The target is a bacterial DUF4143 domain-containing protein.

Target sequence: MAGPLFESLVTLTVRVAAQVHRARIGHLRTSRGDREIDLVVEGLDGQVVAIEVKLSATVGDADVRHLLWLRDQMPDDVADLVVVTTGKYAYRRPDGVAVIPLGLLGA

Starting nanobody, numbered sequentially along the chain: EVQLVESGGGLVQPGGSLRLSCAASGFTISDYSMSWVRQAPGKGLEWIGRINTKDITFYNPSLESLVTISRDNSKNTLYLQMNSLRAEDTATYYCARGSPGGPYFSHEGLDYWGQGTTVTVSS

Co-folded model of the target and the binder:
Amino acid sequence: MAGPLFESLVTLTVRVAAQVHRARIGHLRTSRGDREIDLVVEGLDGQVVAIEVKLSATVGDADVRHLLWLRDQMPDDVADLVVVTTGKYAYRRPDGVAVIPLGLLGA
Amino acid sequence: EVQLVESGGGLVQPGGSLRLSCAASGFTISDYSMSWVRQAPGKGLEWIGRINTKDITFYNPSLESLVTISRDNSKNTLYLQMNSLRAEDTATYYCARGSPGGPYFSHEGLDYWGQGTTVTVSS
């Protein structure tokens, strides 16, 4: 299964959930282009959830570095940091990043 | 006293590029979030993107590959670089000022707007 298909399924799932909750979805990067997060969900209160997508069941430190950077830059605006995976179980990393399998986003 | 003046619009061929400028006066541009918004003829407002006080840029996902927002604080000027322009990008483009906080992905909360500059993409 190609990574682009997985990323498309995650994006569609998040967009559908965002529409149901009247949340906005978008893209974030620095003006210099050295950091970016491709999927950001903003609630009506202005709080954001930043989401990275990983075609794997495992999440390493490199997979979360832009998420952690964003929290450091905008701590009052970031409600949560998430990595969506192909695994079976949701859990929290010690750094606070949530790991959520795609199959559980709709639940 | 607060003024935003857009410039750089005009006629451009499909596939072309254009850089719009927004000169600000009456306030320091780096103290606010700044947005670009466009309106195609007969259509509603479409938010393009926003740059916050920490130089983090937020983009409408349908446009993010086509546009880049930047600013030059020494000139108190906001920029919109547009690439690979298409006929549907024909619109009046506005810059606007917002609060330093959210919302980040909409044209809500914008208090001062420029007069707009018109971009026409046509062969």
């Amino acid at each position: 299964m190609a990574g682009p298909l997985f990323e498309s399924l995650v994006t569609l799932t998040v967009r559908v959930a965002a529409q149901v909750h009247r949340a906005r979805i978008g893209h974030l990067r620095t003006s210099r282009g050295d950091r970016e997060i491709d999927l950001v969900v903003e609630g009506l209160d202005g709080q954001v959830v930043a989401i990275e997508v990983k075609l794997s069941a495992t999440v390493g430190d490199a997979d979360v570095r832009h998420l952690l950077w964003l929290r450091d830059q905008m701590p009052d605006d970031v409600a949560d940091l998430v990595v969506v995976t192909t695994g079976k179980y949701a859990y929290r990393r010690p750094d606070g990043v949530a790991v959520i399998p795609l199959g559980l986003l709709g639940a | 006293e607060v003024q935003l003046v857009e410039s750089g619009g005009g006629l451009v061929q499909p596939g072309g590029s254009l850089r719009l400028s927004c000169a600000a006066s009456g306030f320091t541009i780096s103290d606010y979030s700044m947005s670009w918004v466009r309106q195609a003829p007969g259509k509603g407002l479409e938010w393009i993107g926003r740059i916050n006080t920490k130089d983090i840029t937020f983009y409408n996902p349908s446009l993010e590959s086509l546009v880049t927002i930047s600013r030059d604080n020494s000139k108190n000027t906001l920029y919109l670089q547009m690439n690979s322009l298409r006929a549907e990008d024909t619109a009046t483009y506005y810059c606007a000022r917002g609060s330093p906080g959210g919302p980040y992905f909409s044209h809500e909360g914008l208090d001062y707007w420029g007069q707009g500059t018109t971009v026409t993409v046509s062969s």

All structures and binding outcomes here are computed, and none has been measured.

What does the swap F105E in the binder's CDR3 do?

Prediction: It comes out far behind the starting design, with no reliable placement on the target. Binder F105 lies against target R24, G26, H27, V40 and E42. Glutamate removes that broad aromatic surface and probably brings a negative charge too near E42.

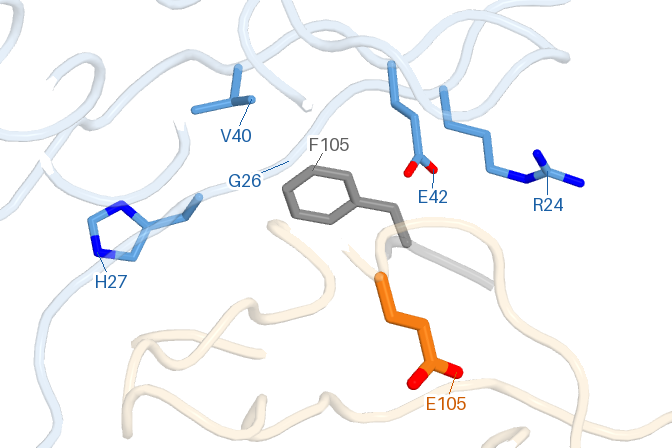
F105E overlaid on the earlier pose near target R24, V40 and E42, with the old side chain gray, the new one orange and target residues blue. Here and below, any dashes link polar atoms that lie close in one sampled model; the discussion ignores those that don't recur across predictions.

How does I56F in CDR2 fare?

Prediction: Affinity is expected to fall sharply. Binder I56 nestles among target L28, W69, Q73 and M74, whereas the variant has no dependable pose. This largely nonpolar patch may lack room for a rigid ring.

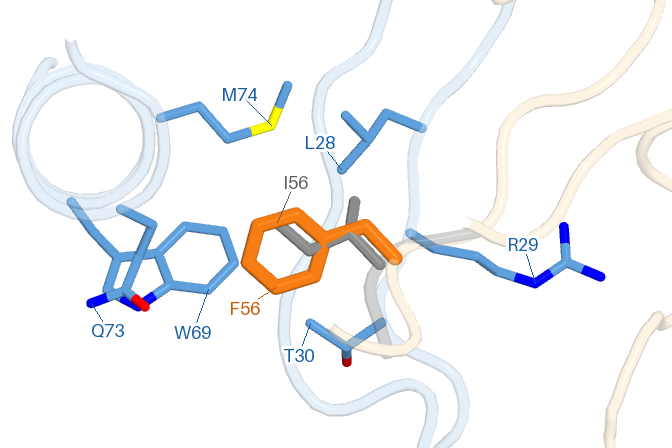
I56F beside target L28, W69, Q73 and M74.

What if F58P in CDR2 comes with P103T in CDR3?

Prediction: The pair lands far behind, its binding geometry uncertain. Binder F58 covered target L28 and M74, while binder P103 only grazed target R24 and E42. Proline at 58 could remove packing and distort the CDR2 strand, though neither swap is tested alone.

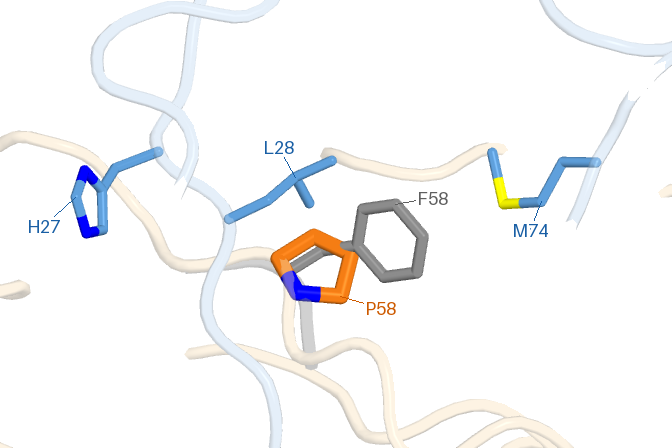
F58P near target H27, L28 and M74.

What follows from I56K with F105D?

Prediction: A large reduction in affinity is expected, and no convincing complex forms. Both positions lose hydrophobic side chains that rested on the target. Charges are costly to shield from water, and the aspartate may also repel target E42.

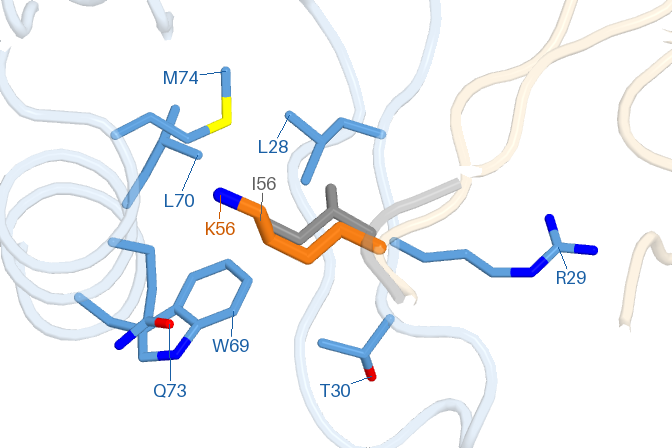
I56K overlaid on the earlier pose, with target L28, W69, L70 and M74.

How does the CDR2 pair I56M and Y59T compare?

Prediction: It comes out behind. Binder M56 keeps target W69, Q73 and M74 but misses L28. Binder T59 retains the backbone hydrogen bond to target H27 but lacks tyrosine's contact with target R29, which also loses its salt bridge to binder E64 and its hydrogen bond to binder V67. Either swap could be responsible.

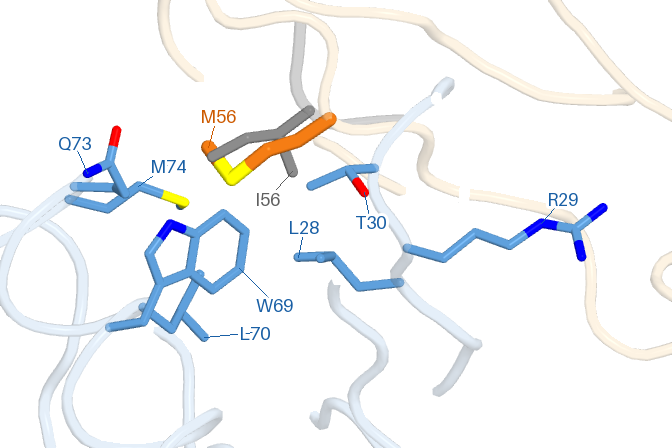
I56M among target L28, W69, Q73 and M74.

What does I51L in CDR2 change?

Prediction: The result is about level, and the starting design stays. Binder I51 only brushes target S31, and leucine makes no lasting contact. Binder T57 also slips off S31, apparently at little cost.

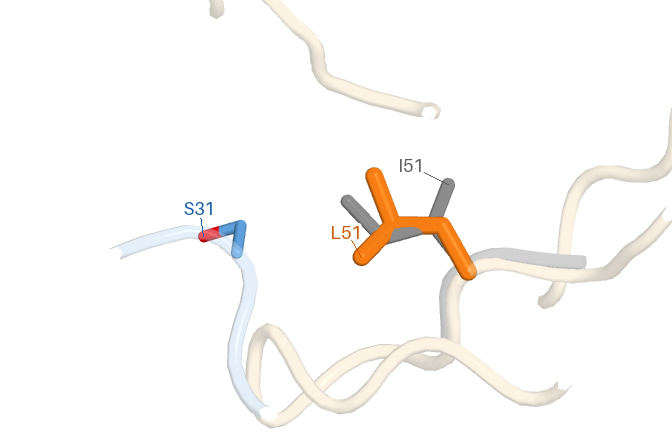
I51L near target S31.

Where do K54Y and D55L, both in CDR2, leave the design?

Prediction: They are expected to reduce affinity, and the pose becomes uncertain. Binder K54 hydrogen-bonded to the backbone of target Q73, and binder D55 paired backbones with target S31. Larger nonpolar surfaces may suit this turn poorly, but the swaps cannot be separated.

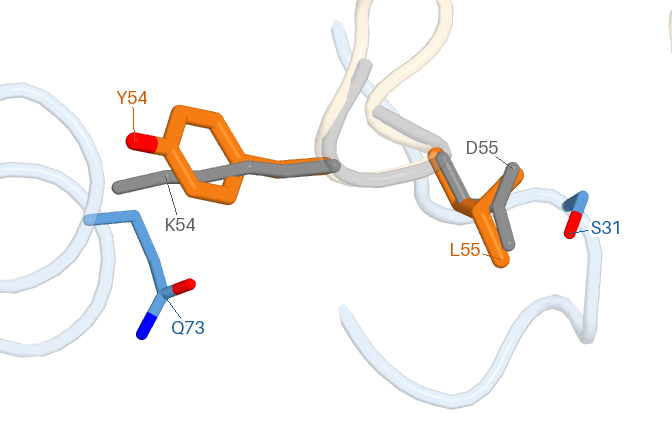
K54Y and D55L with target S31 and Q73.

What happens with F58L in CDR2 and Y104F in CDR3?

Prediction: This round comes out ahead, and both swaps are carried forward. Binder L58 keeps target L28 and trades M74 for G26 and V40, perhaps fitting the target's strands more closely. Binder F104 stays on target M74 but gives up hydrogen bonds to D77 and E42. Elsewhere, binder H107 gains a hydrogen bond to the backbone of target L44, and binder R50 approaches the like-charged target R24. Neither swap can claim the gain alone.

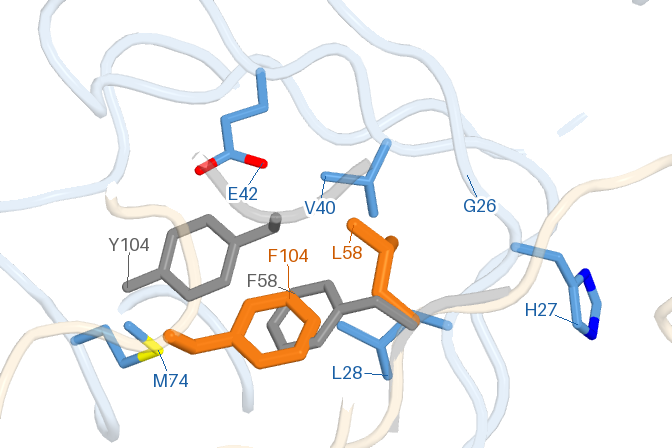
F58L and Y104F, with the old binder overlaid on the new pose near target G26, L28, V40 and M74.

What about N52I and L58D in CDR2?

Prediction: The variant falls far behind the best design so far and cannot be placed reliably. Binder N52 hardly reached target M74, whereas binder L58 sat against nonpolar target L28 and V40. A carboxylate there seems the likelier problem.

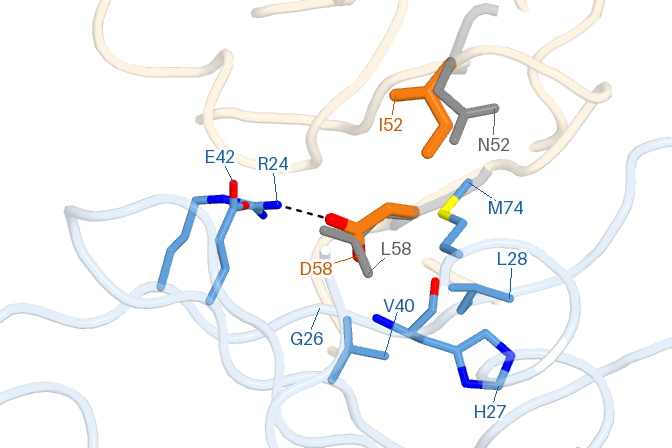
N52I and L58D near target L28, V40, E42 and M74.

How do Y59F in CDR2 and H107F in CDR3 perform together?

Prediction: Much lower affinity is expected, with no clear pose. Binder H107 hydrogen-bonded to the backbone of target G43 and L44, which a phenylalanine side chain cannot do. Binder Y59, lying on target H27 and R29, loses its hydroxyl, which may also matter.

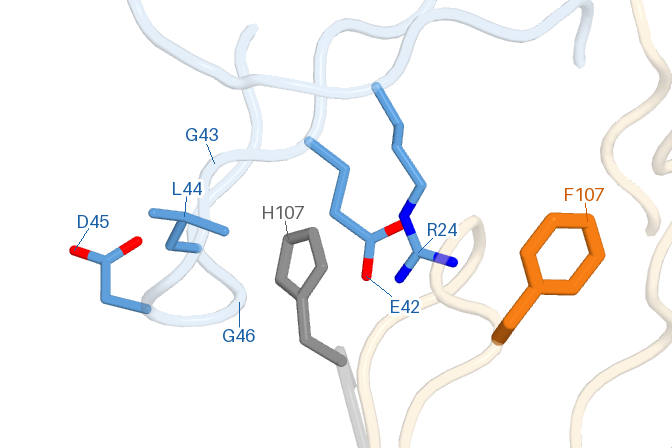
H107F overlaid on the earlier pose beside target G43, L44 and G46.

What is the effect of I56L with Y59E?

Prediction: The pair finishes far behind, without a trustworthy complex. Leucine changes the branching that faces target L28 and W69, while glutamate removes the ring lying on target H27 and R29. Any attraction to R29 seems insufficient to compensate.

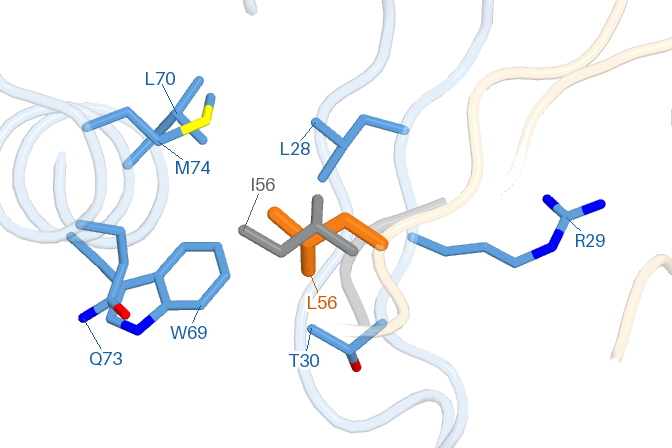
I56L with target L28, W69, Q73 and M74.

What comes of R50D in CDR2 with F104V in CDR3?

Prediction: They are expected to enhance affinity, and both join the best design so far. Binder R50 formed a salt bridge with target E42 but sat near positive R24. Aspartate reverses this, pairing with R24 while lying near negative E42. Binder V104 leaves target M74 and only skims D77. Meanwhile, binder P103 settles on M74, and binder framework W47 meets target R24 and G26. The shorter side chains may permit this repacking, but their contributions are not isolated.

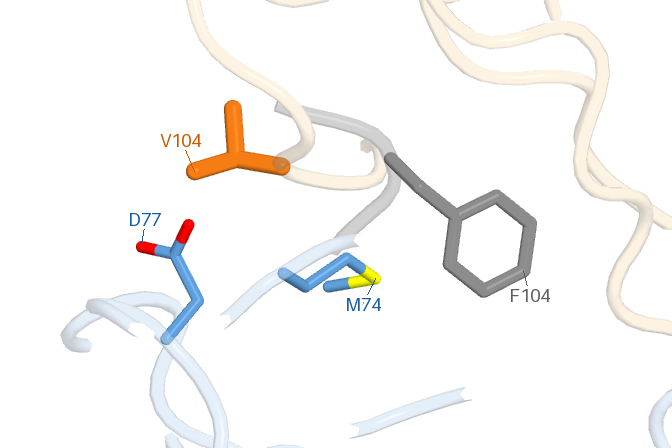
F104V near target M74 and D77.

What if L58F and V104F restore phenylalanine at both positions?

Prediction: The design comes out far behind. Binder F58 keeps target L28 and V40 but loses G26 and H27, and binder W47 leaves target R24. Binder F104 gains target V48 and M74, so the contacts do not fully explain so large a drop.

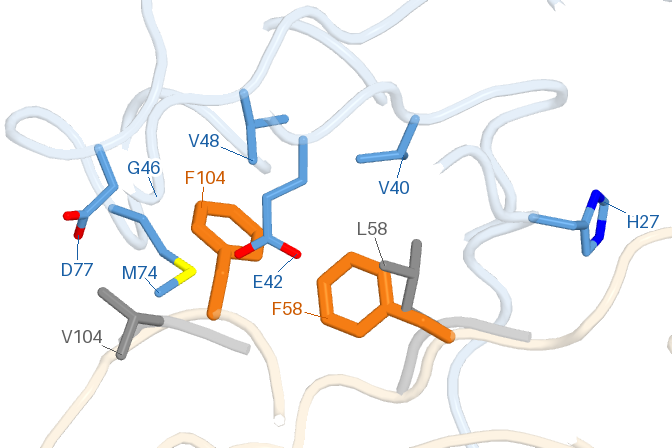
L58F and V104F with target H27, V40, V48 and M74.

And if L58F is paired with D50R?

Prediction: Expected affinity drops steeply, and the pose is unresolved. The binder gives up its D50 salt bridge to target R24 along with leucine's fit against target G26, H27, L28 and V40. Both losses may contribute.

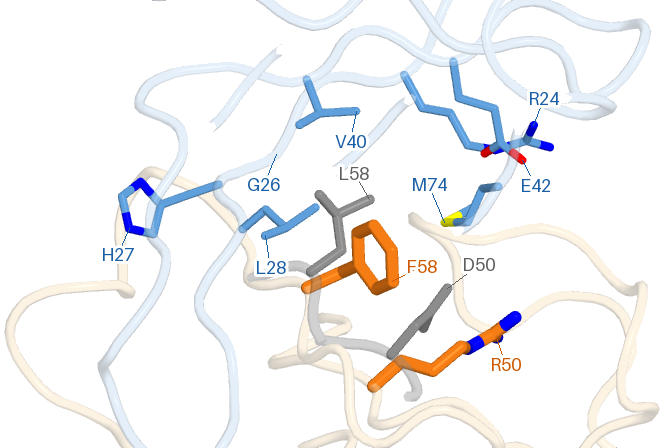
D50R and L58F near target R24, L28, V40 and E42.

How does L58K with F105H turn out?

Prediction: It trails far behind, with no credible placement. Lysine brings charge toward nonpolar target L28 and V40, and histidine offers target M74 a smaller, more polar ring. Either could weaken hydrophobic packing.

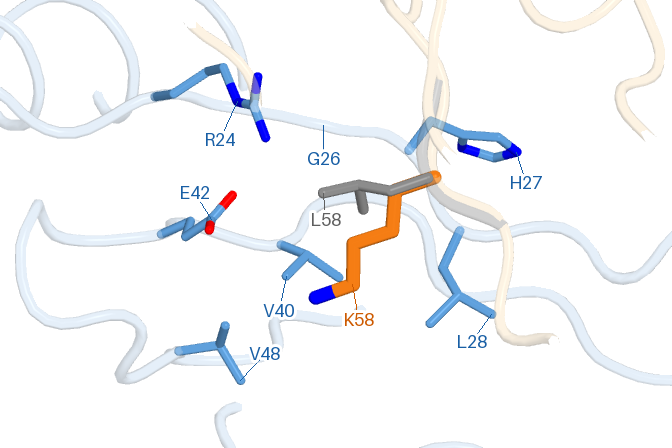
L58K overlaid on the earlier pose near target G26, L28 and V40.

What does V104K in CDR3 do by itself?

Prediction: It comes out ahead and is carried forward. Where valine scarcely reached target D77, lysine forms a salt bridge with it and hydrogen-bonds to the backbone of target D45. A long, positive side chain appears to suit these acidic loops. Binder H107 also gains contacts with target A23 and E42, although binder K54 loses its hydrogen bond to target Q73.

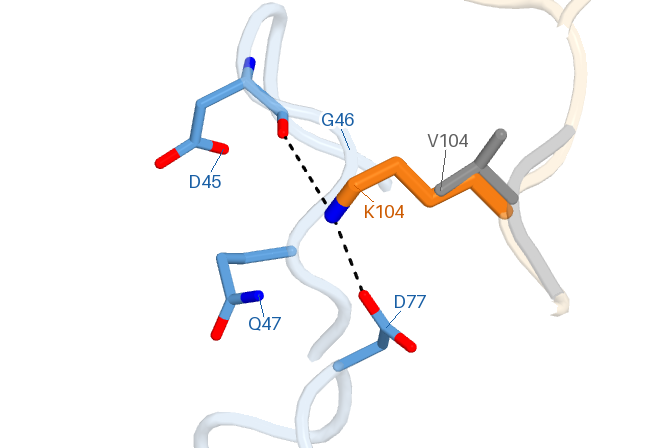
V104K with target D45, G46, Q47 and D77.

How does K104I compare?

Prediction: This swap is expected to reduce affinity, so lysine stays. Isoleucine touches target G46 but replaces neither the D77 salt bridge nor the D45 hydrogen bond. Binder H107 also loses hydrogen bonds to target R22 and E42, suggesting that lysine helps position the loop.

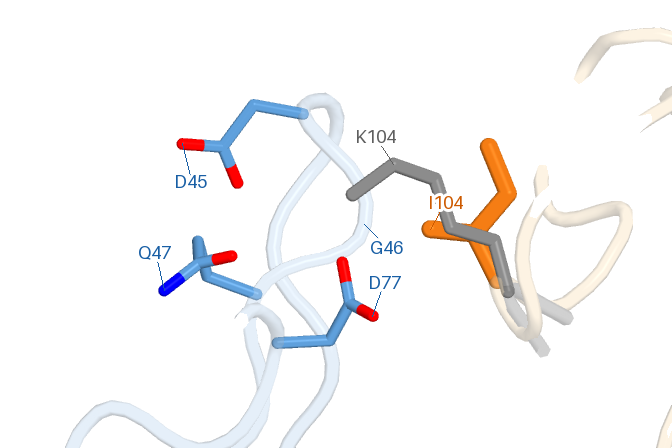
K104I beside target D45, G46 and D77.

What results from Y59W in CDR2?

Prediction: It falls behind the best design so far. Tryptophan keeps the backbone bond to target H27 and rests on both H27 and R29. However, binder framework E64 loses its contacts with both, including the R29 salt bridge. The larger ring may crowd out this neighbor.

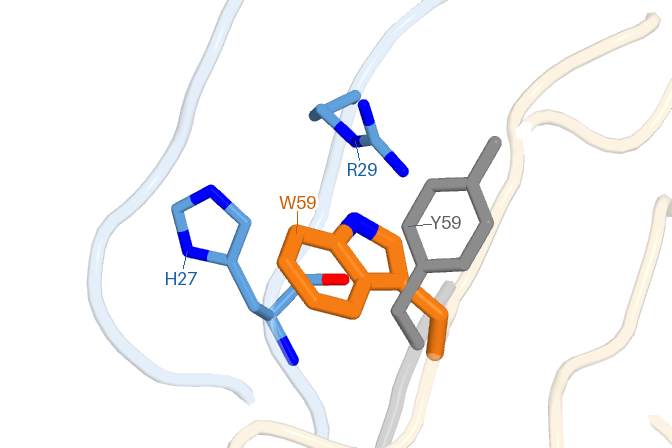
Y59W with target H27 and R29.

How does T57V in CDR2 fare?

Prediction: Expected affinity is essentially unchanged, and threonine is retained. Valine preserves the backbone pairing with target R29, loses the hydroxyl's hydrogen bond and touches target S31. Binder D55 regains a backbone bond to S31 while binder W47 leaves target G26, so gains and losses may cancel.

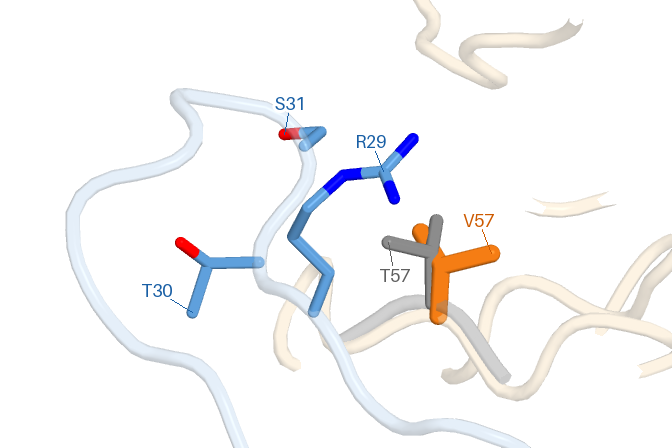
T57V near target R29, T30 and S31.

The best design overall carries R50D, F58L and Y104K, and comes out far ahead of the start in the prediction, with a confidently modelled interface.

Final sequence: EVQLVESGGGLVQPGGSLRLSCAASGFTISDYSMSWVRQAPGKGLEWIGDINTKDITLYNPSLESLVTISRDNSKNTLYLQMNSLRAEDTATYYCARGSPGGPKFSHEGLDYWGQGTTVTVSS

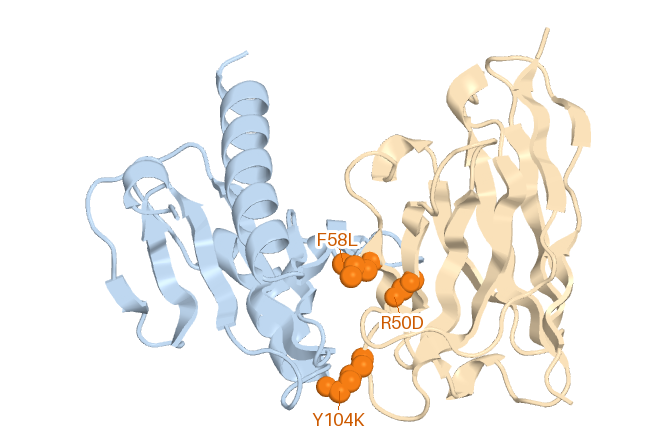
The final complex, with the target pale blue, the binder pale orange and the side chains changed by R50D, F58L and Y104K as orange spheres.

The predictions favor a binder whose CDR2 runs along the target's strand, with the backbones of binder 57 and 59 bonded to target R29 and H27. Threonine and valine both serve at 57. Between and beside these anchors, the preferred side chains are aliphatic: isoleucine at 56 against target L28, W69 and M74, and leucine at 58 against target G26, L28 and V40. Tyrosine at binder 59 covers target R29 while allowing its salt bridge to binder E64.

Around that core, the models favor lysine at binder 104 toward target D45 and D77, and phenylalanine at 105, which ends up on target M74. Binder D50 facing target R24 and binder H107 along target E42 to L44 also belong to the preferred design, though they, like L58, are tested only in paired swaps. The predictions argue against charges at binder 56, 58 or 105, phenylalanine at 56, tryptophan at 59, and valine or isoleucine in place of K104.